# Designing an antibody against an E. coli PapB/FocB regulator

The target is a PapB/FocB family fimbrial expression transcriptional regulator from Escherichia coli.

Target sequence: MKLDEYIIDDRQNYSFPITRKGKITAGALPEEHFWLLIDISPIYSEKLIKAMQEHLVYGIPRKEVCEKHRVSNSYLSTGLNKLYHVNRTILKIISFYHEAKENS

Starting antibody Fv, with heavy (HC) and light (LC) chains each numbered sequentially: VH: EVQLVQSGAEVKKPGASVKVSCKASGYTKGFGLTHWVRQAPGQGLEWIGYINPESGYTTYARKFQGRVTMTADTSTSTVYMELSSLRSEDTAVYYCARSALESGFLLEYWGQGTLVTVSS VL: DVQVTQSPSSLSASVGDRVTITCRSSQSIDQGDDYNDLSWYLHKPGKAPQLLIYEADERESGVPDRFSGSGSGTDFTLTISSLQPEDFATYYCQQDYDVLWTFGQGTKVEIK

The predicted pose of the binder on its target:
Amino acid sequence: MKLDEYIIDDRQNYSFPITRKGKITAGALPEEHFWLLIDISPIYSEKLIKAMQEHLVYGIPRKEVCEKHRVSNSYLSTGLNKLYHVNRTILKIISFYHEAKENS
Amino acid sequence: EVQLVQSGAEVKKPGASVKVSCKASGYTKGFGLTHWVRQAPGQGLEWIGYINPESGYTTYARKFQGRVTMTADTSTSTVYMELSSLRSEDTAVYYCARSALESGFLLEYWGQGTLVTVSS
Amino acid sequence: DVQVTQSPSSLSASVGDRVTITCRSSQSIDQGDDYNDLSWYLHKPGKAPQLLIYEADERESGVPDRFSGSGSGTDFTLTISSLQPEDFATYYCQQDYDVLWTFGQGTKVEIK
């Protein structure tokens, strides 16, 4: 990959406005995928991680996971948003691993 | 791009069941859920539930719990929604919908709709 | 469960008018960090619904810029800045805050 070609064209594309796509629906996330996202995330609280797992992987409602794991609903949202950001960033990074193209 | 093709119209009697299929083409692996939404004549859109085709997990709206069952056949990229104990008020157009792979939460792709008519 | 309620149920407007539709949730659906679990759809008879706005204020790809969304927490608004003939349709808000999703009852926009 030539850096100059990538930087000139893909730098312009890379500056696209950040979207909030990357959100994950409750019950949608495979368990193995959840742990990979956690591994590269800034989330370290064990009880928050368990609440997030039950919500995202197993579709357990917010109130139930919050009560069970003793996390507030706002703290749960903070964790979820961090994971959504990681997921969104991965989606953008994928193109860099496969090749940047200046022209067809 | 995902395309969703649903099975054809159905006419059913009260008390019967109906099973509507939704076949996806294009890239459908990953986080995507398949949702079912209906619209009865003169009514608004009504969410029925979703299925995760990979895990088989389902979530149903309270109104439909006990009467709806969703299943998936990943080898054919087809999701099914079965509604039992049909009543005249179940007459509606039924849509399947799913997200793009990267979003996971939006209803970006919709099937063409399946008219289910329940009449004596 | 989270319910969403739209206002008005219907309205009549002329081409070129500014149209505003509101959606109110029964509880806050603000997740912080600019995440709001509210989307807007357009639906015409005989056609599948079409996503317009997600996360309260993000326009879906291919949606004209005359459509905009705003709001947070419990109160959300869809605005059509200059109504076009193709905008005659029923509009729905939809929340996905938790595991159960709901649509608003719809707002029918009719040409005066």
């Amino acid at each position: 990959m030539k850096l100059d070609e990538y930087i000139i064209d893909d730098r312009q594309n890379y500056s696209f406005p950040i979207t909030r796509k990357g959100k994950i629906t409750a019950g949608a996330l495979p368990e193995e995928h959840f742990w990979l996202l956690i591994d590269i995330s800034p989330i370290y609280s064990e009880k928050l991680i368990k609440a997030m797992q039950e919500h995202l992987v197993y579709g357990i409602p917010r109130k139930e996971v919050c009560e069970k794991h003793r996390v507030s609903n706002s703290y749960l949202s903070t964790g979820l948003n961090k994971l959504y950001h990681v997921n969104r960033t991965i989606l953008k990074i994928i193109s860099f691993y496969h090749e940047a193209k200046e022209n067809s | 791009e995902v395309q969703l093709v649903q099975s054809g119209a159905e006419v059913k009697k009260p008390g019967a069941s109906v099973k509507v299929s939704c076949k996806a083409s294009g890239y459908t692996k990953g986080f995507g859920l398949t949702h079912w939404v209906r619209q009865a004549p003169g009514q608004g859109l009504e969410w029925i539930g979703y299925i995760n085709p990979e895990s088989g997990y389902t979530t149903y709206a309270r109104k439909f719990q006990g009467r709806v069952t969703m299943t998936a056949d990943t080898s054919t990229s087809t999701v099914y929604m079965e509604l039992s104990s049909l009543r005249s008020e179940d007459t509606a157009v039924y849509y399947c919908a799913r997200s793009a792979l990267e979003s996971g939460f939006l209803l970006e792709y919709w099937g063409q709709g399946t008219l289910v008519t329940v009449s004596s | 469960d989270v319910q969403v309620t739209q206002s008005p149920s219907s309205l009549s407007a002329s081409v070129g008018d500014r149209v505003t539709i509101t959606c109110r949730s029964s509880q806050s659906i603000d997740q912080g960090d600019d995440y709001n679990d509210l989307s807007w759809y357009l639906h015409k008879p005989g056609k599948a619904p079409q996503l317009l706005i997600y996360e309260a204020d993000e326009r879906e790809s291919g949606v004209p810029d005359r459509f905009s969304g705003s709001g947070s927490g419990t109160d959300f608004t869809l605005t059509i800045s200059s109504l076009q003939p193709e905008d005659f349709a029923t509009y729905y808000c939809q929340q996905d805050y938790d595991v159960l999703w709901t649509f608003g009852q719809g707002t029918k926009v009719e040409i005066k």

All structures here are computer models, and the binding effects are predicted from them rather than measured.

## The CDR-L1 and CDR3 loops

Problem: Design 1 changes HC phenylalanine 105 to isoleucine, LC tyrosine 35 to methionine, LC aspartate 57 to threonine and LC aspartate 98 to asparagine. Respectively, the originals touch target Lys23, Asn81/Tyr84/Arg88, Arg20 and Pro61/Arg62. What happens?

Solution: The combination is predicted to be severely damaging, so the start remains the running best. No reliable pose emerges to explain why.

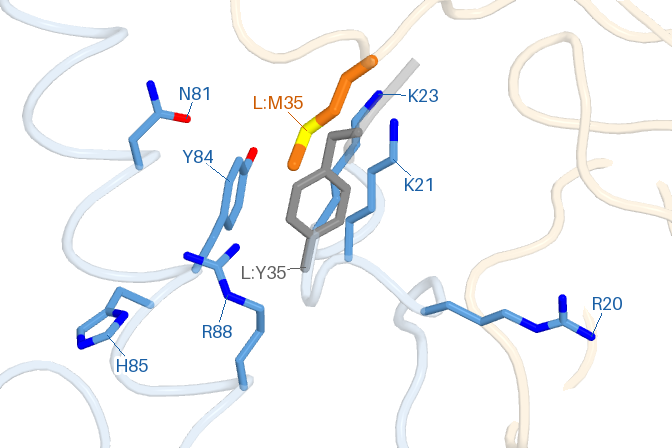
LC tyrosine 35 (gray) to methionine (orange), with target residues including Asn81, Tyr84 and Arg88 in blue. In every panel, a dashed line is a polar contact in that particular model; the text goes by what most predictions agree on, which may be fewer bonds.

Problem: Design 2 takes HC serine 103 to leucine, LC tyrosine 35 to arginine, LC valine 99 to histidine and LC tryptophan 101 to valine. The serine grazes target Lys21/Lys23, while the others meet Asn81/Tyr84/Arg88, Gly59/Pro61 and Thr25. Does this help?

Solution: It is predicted to bind far more weakly. The antibody's placement is uncertain, and no single mutation can be blamed.

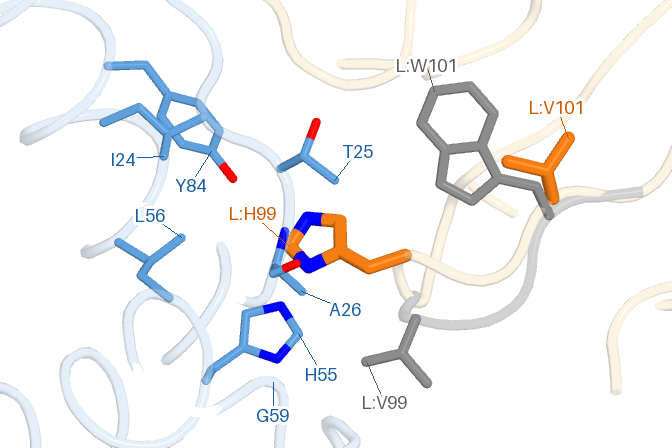
LC valine 99 to histidine and tryptophan 101 to valine, overlaid on the earlier pose near target Thr25 and Gly59.

Problem: Design 3 pairs HC glycine 104 to proline with LC glutamine 31 to glutamate. The glycine backbone hydrogen-bonds to target Thr25, and the glutamine to Arg62 and Asn81. How does the pair fare?

Solution: It is computed to be unfavorable. LC Glu31 gains a salt bridge to target Arg62, but HC Pro104 loses the Thr25 bond. Proline is rigid and lacks an amide hydrogen, which probably suits this backbone pairing poorly.

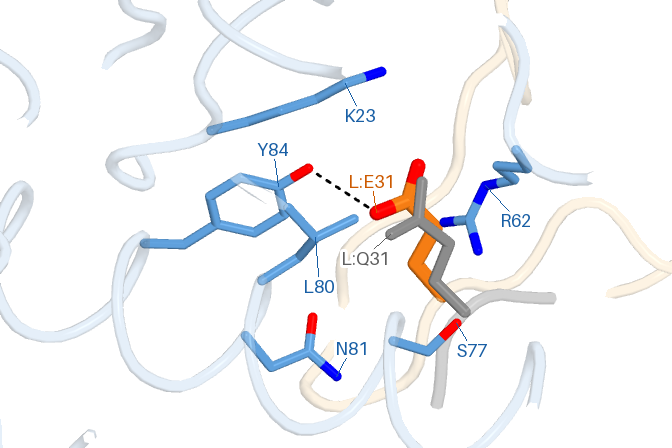
LC glutamine 31 to glutamate, beside target Arg62, Asn81 and Tyr84.

Problem: Design 4 changes LC glycine 32 to aspartate and LC aspartate 33 to isoleucine. The glycine backbone bonds to target Asn81, which the aspartate only brushes. What follows?

Solution: The pair is predicted to destabilize the complex. LC Asp32 rests against target Ser77, and LC Ile33 finds no lasting partner. Losing the glycine's bond to Asn81 may contribute.

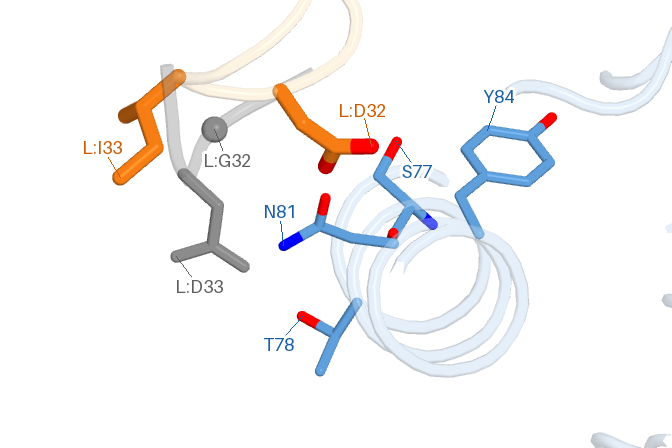
LC glycine 32 to aspartate and aspartate 33 to isoleucine, near target Ser77 and Asn81.

## Around target Arg20, Lys21 and Lys23

Problem: Design 5 combines HC leucine 106 to tyrosine, HC glutamate 108 to aspartate, LC glutamine 31 to leucine and LC aspartate 96 to glutamate. Both HC residues contact target Lys21, the glutamine bonds to Arg62/Asn81, and the aspartate pairs with Lys23. What is the effect?

Solution: Weaker binding is predicted. The antibody shifts, and of the new residues only LC Leu31 holds steady contacts, with target Arg62 and Ser77. Both swapped acids lose their salt bridges, suggesting that reach matters alongside charge.

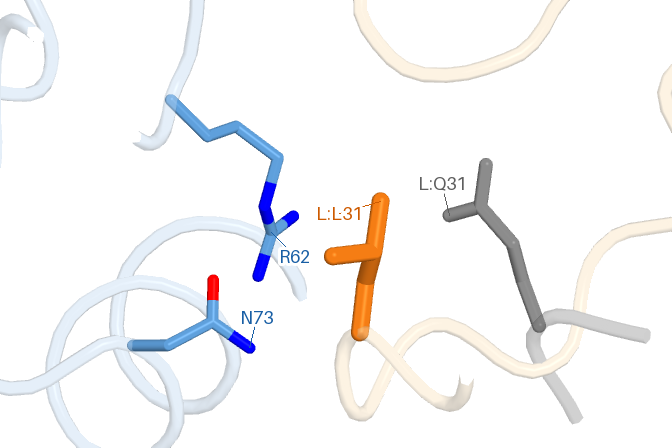
LC glutamine 31 to leucine near target Arg62 and Asn73, with the old binder overlaid on the new pose.

Problem: Design 6 takes HC leucine 33 to lysine, HC phenylalanine 105 to methionine, LC aspartate 37 to leucine and LC glutamate 58 to threonine. The HC residues lie against target Thr25/Ala28 and Lys23, while the acids bridge to Lys23 and Arg20. How does the complex respond?

Solution: The set is computed to be highly unfavorable and yields no dependable pose. Removing two acids from a basic patch is a plausible cause.

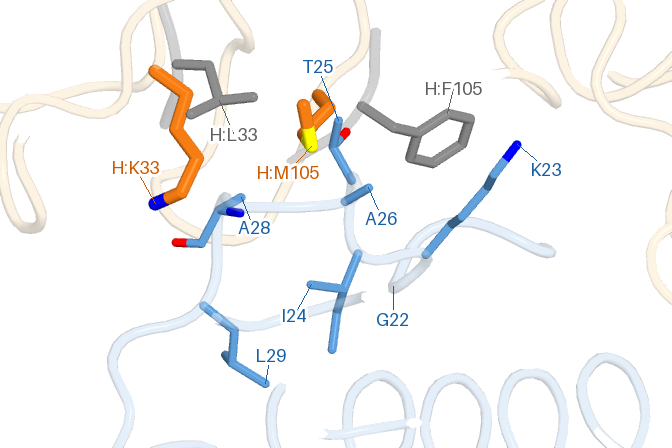
HC leucine 33 to lysine and phenylalanine 105 to methionine, overlaid on the earlier pose near target Lys23, Thr25 and Ala28.

Problem: Design 7 changes HC leucine 33 to tyrosine, HC serine 103 to glutamine, LC tyrosine 35 to leucine and LC aspartate 57 to threonine. The originals meet target Thr25/Ala28, Lys21/Lys23 (faintly), Asn81/Tyr84/Arg88 and Arg20. Is there a gain?

Solution: The mutations are predicted to be damaging. HC Gln103 adds contacts with target Ile24, Thr25 and Asn87, but lost LC bonds to target Arg20, Lys23 and Arg88 may outweigh them.

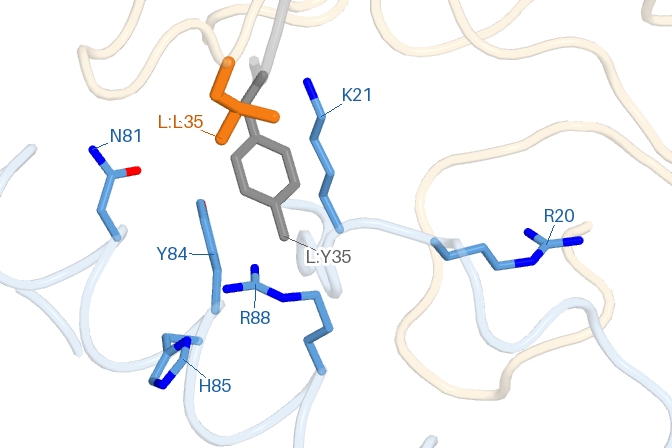
LC tyrosine 35 to leucine, beside target Lys21, Tyr84 and Arg88.

## The aromatic contacts

Problem: Design 8 pairs HC phenylalanine 105 to tryptophan with LC aspartate 98 to glycine. The phenylalanine leans on target Lys23, and the aspartate touches Pro61 and bonds to the Arg62 backbone. What results?

Solution: The design is predicted to bind much more weakly, with no trustworthy pose. The larger ring may crowd its site, or glycine may loosen CDR-L3.

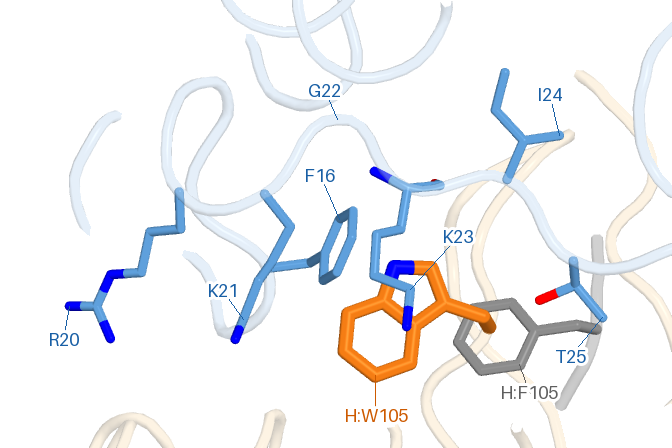
HC phenylalanine 105 to tryptophan, near target Arg20, Lys23 and Thr25.

Problem: Design 9 alters only the LC: tyrosine 35 to isoleucine, tyrosine 97 to arginine, aspartate 98 to glutamate and tryptophan 101 to arginine. These positions contact target Asn81/Tyr84/Arg88, Arg62/Asn73, Pro61/Arg62 and Thr25. How does it compare?

Solution: Strong destabilization is predicted. The pose is unresolved, though trading three rings away and adding two arginines near a basic surface could cost both packing and charge complementarity.

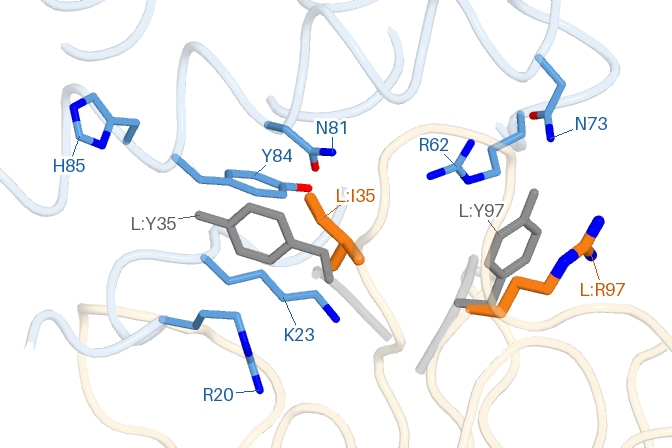
LC tyrosine 35 to isoleucine and tyrosine 97 to arginine, overlaid on the earlier pose near target Arg62, Asn73 and Tyr84.

Problem: Design 10 takes HC leucine 33 to histidine and HC phenylalanine 105 to tryptophan. The originals sit against target Thr25/Ala28 and Lys23. What do these rings do?

Solution: They are predicted to be very damaging, leaving no credible pose. Both designs containing HC Trp105 fare badly, which casts suspicion on it, although neither tests it alone.

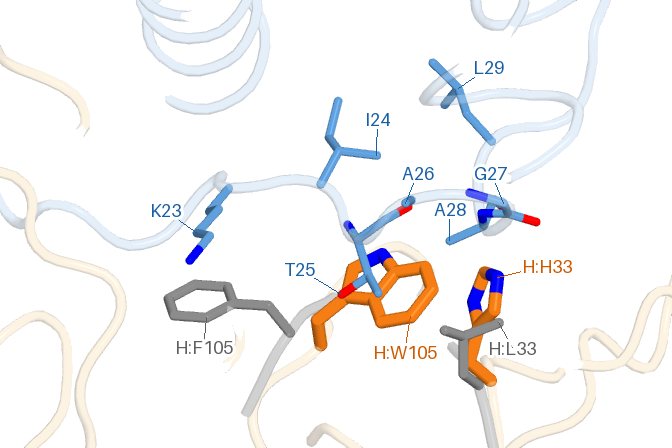
HC phenylalanine 105 to tryptophan and leucine 33 to histidine, overlaid on the earlier pose near target Lys23, Thr25 and Ala28.

Problem: Design 11 combines HC tyrosine 57 to glutamine, HC serine 103 to threonine, HC glutamate 108 to aspartate and LC tyrosine 35 to phenylalanine. The originals touch target Tyr58, Lys21/Lys23 (lightly), Lys21 and Asn81/Tyr84/Arg88. Where does this land?

Solution: The set is predicted to be tolerated, with no clear gain, so the start remains the running best. HC Gln57 and LC Phe35 preserve the packing. HC Asp108 loses its salt bridge while LC Asp34 gains one with target Arg88, so gains and losses may cancel.

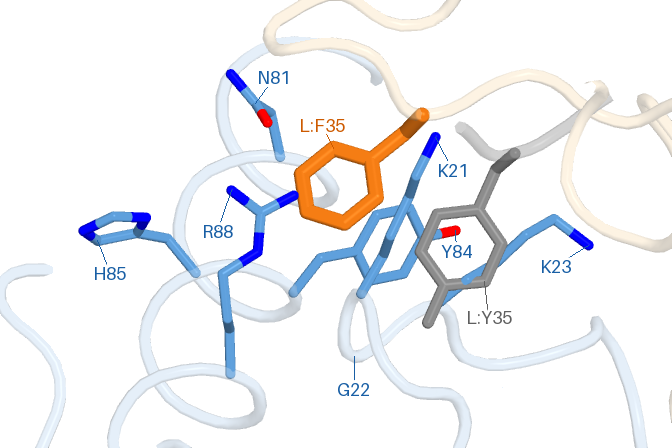
LC tyrosine 35 to phenylalanine, among target Lys21, Asn81, Tyr84 and Arg88.

## The target loop from Lys23 to Leu29

Problem: Design 12 changes LC aspartate 37 to glutamine and LC aspartate 96 to glutamine. Both acids form salt bridges with target Lys23. How do neutral amides compare?

Solution: They are computed to be strongly unfavorable. Neither glutamine keeps a steady contact, and the antibody moves. The acids probably anchor it by surrounding the lysine's positive charge.

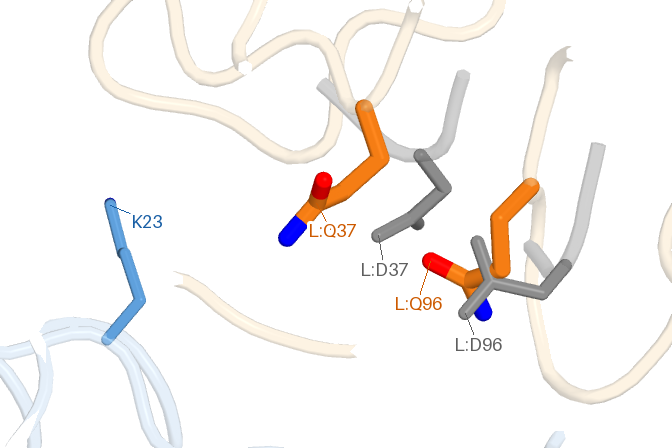
LC aspartates 37 and 96 to glutamine, around target Lys23.

Problem: Design 13 pairs HC tyrosine 57 to valine with HC serine 103 to isoleucine. The tyrosine rests on target Tyr58, and the serine skims Lys21/Lys23. What changes?

Solution: This design is predicted to bind more tightly and becomes the running best. HC Val57 still meets target Tyr58. HC Ile103 nestles against target Ile24, Ala28 and Leu29 and pairs backbone to backbone with Thr25. Covering that hydrophobic patch likely helps, although the two mutations are not tested separately.

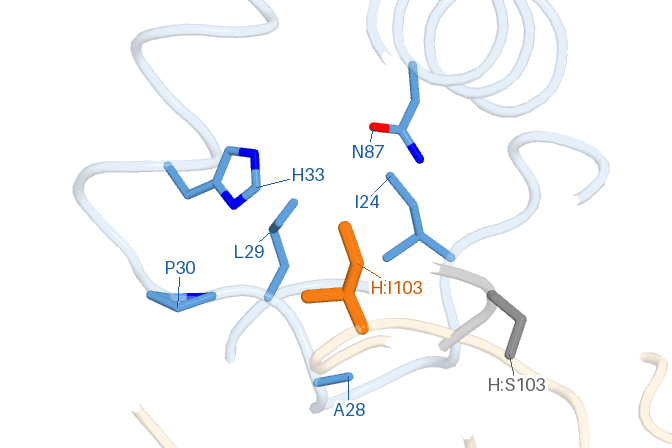
HC serine 103 to isoleucine near target Ile24, Ala28 and Leu29, with the old binder overlaid on the new pose.

Problem: Design 14 takes HC asparagine 52 to aspartate and LC aspartate 33 to glycine. The asparagine hydrogen-bonds to the target backbone at Gly27/Ala28, and the aspartate grazes Asn81. Does it matter?

Solution: The pair is predicted to destabilize the complex greatly, and no pose is convincing. Aspartate lacks asparagine's side-chain hydrogen-bond donor, which the target backbone may need.

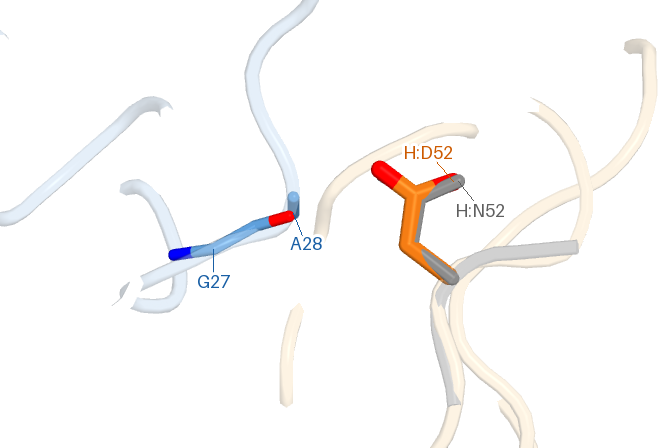
HC asparagine 52 to aspartate, overlaid on the earlier pose beside target Gly27 and Ala28.

## CDR-H3 and the flanking target helices

Problem: Design 15 combines HC leucine 33 to threonine, HC leucine 101 to isoleucine, HC glutamate 108 to aspartate and LC glutamine 31 to leucine. In the running best, the first touches target Thr25/Ala28, the middle two lack steady contacts, and the glutamine bonds to Arg62/Asn81. What is the verdict?

Solution: The set is predicted to be advantageous, and all four mutations join the running best. HC Ile101 reaches target Pro17/Ile18 and HC Asp108 bridges to Arg20, while HC Thr33 only brushes Ala28. LC Leu31 lies against target Ser77/Leu80 and keeps the backbone bond to Asn81. The added nonpolar packing may help, but context evidently matters, since Leu31 and Asp108 also appear in design 5.

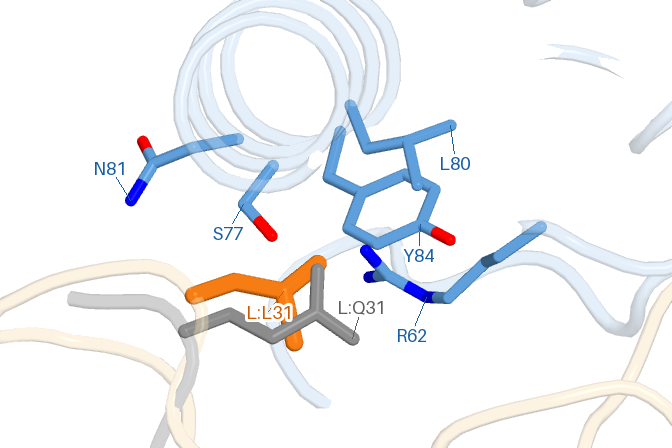
LC glutamine 31 to leucine, beside target Ser77, Leu80 and Asn81.

Problem: Design 16 changes HC lysine 29 to phenylalanine, HC isoleucine 103 to valine, LC tyrosine 35 to phenylalanine and LC tryptophan 101 to tyrosine. The originals contact target Glu5, Ile24/Thr25/Leu29, Lys21/Asn81/Tyr84 and, marginally, Thr25. How does it fare?

Solution: Far weaker binding is predicted. The antibody repositions, HC Phe29 has no steady partner, and HC Val103 meets target Pro17 instead. Because LC Phe35 is tolerated in design 11, lost HC contacts seem the likelier cause.

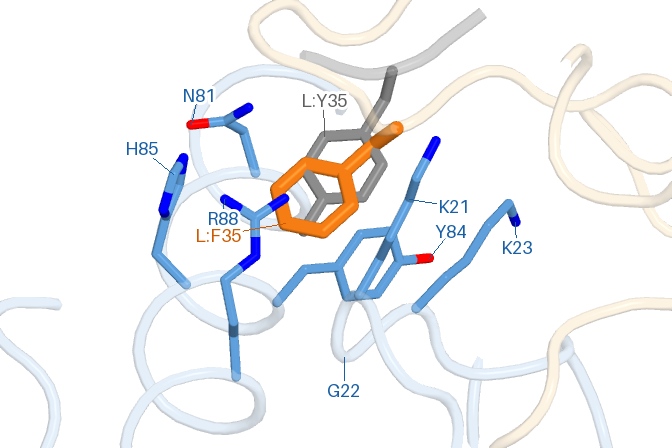
LC tyrosine 35 to phenylalanine, near target Lys21, Tyr84 and His85.

Problem: Design 17 pairs HC glutamate 102 to leucine with HC leucine 106 to tyrosine. The glutamate skims target Ala28/Pro30, and the leucine rests on Arg20. What happens?

Solution: The pair is computed to be very unfavorable. HC Leu102 meets target Pro30 and HC Tyr106 stays on Arg20, but the pose changes and HC Ile103 loses its backbone bond to Thr25. The mutations may pull CDR-H3 out of alignment.

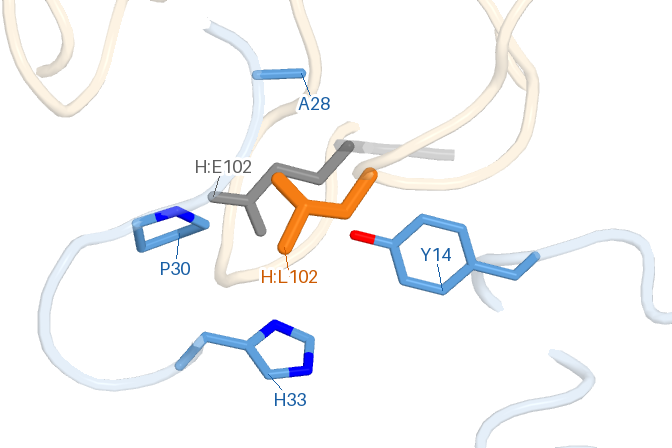
HC glutamate 102 to leucine, near target Ala28, Pro30 and His33.

## What this target wants from a binder

Design 15 is the overall best and is predicted to bind more tightly than the start, with moderate confidence in its modelled interface. It carries HC Thr33, Val57, Ile101, Ile103 and Asp108, plus LC Leu31.

Its sequence: VH: EVQLVQSGAEVKKPGASVKVSCKASGYTKGFGTTHWVRQAPGQGLEWIGYINPESGVTTYARKFQGRVTMTADTSTSTVYMELSSLRSEDTAVYYCARSAIEIGFLLDYWGQGTLVTVSS VL: DVQVTQSPSSLSASVGDRVTITCRSSQSIDLGDDYNDLSWYLHKPGKAPQLLIYEADERESGVPDRFSGSGSGTDFTLTISSLQPEDFATYYCQQDYDVLWTFGQGTKVEIK

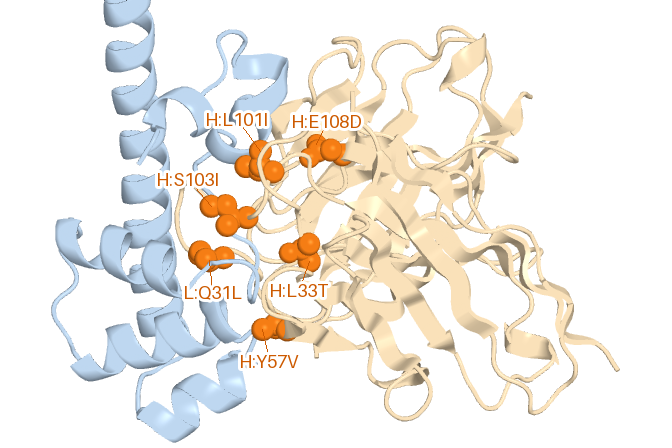
The whole final complex, with the target pale blue, the binder pale orange and side chains that differ from the start as orange spheres.

The predictions favor acids facing the target's basic loop: LC Asp37, Glu55 and Asp96 around target Lys23, LC Glu58 at Lys21, and LC Glu60 and HC Asp108 at Arg20. They also favor hydrogen bonds along target Thr25 to Ala28, supplied by the CDR-H3 backbone and by HC Tyr50 and Asn52.

Around these polar anchors, branched hydrophobic side chains appear to suit HC 101, HC 103 and LC 31. The models support keeping phenylalanine at HC 105, an aromatic ring at LC 35, and LC Tyr97 and Asp98 against target Arg62.

They argue most directly against neutralizing the acids around target Lys23. Proline at HC 104, tryptophan at HC 105 and aspartate at HC 52 also look risky, though each is seen only alongside another mutation.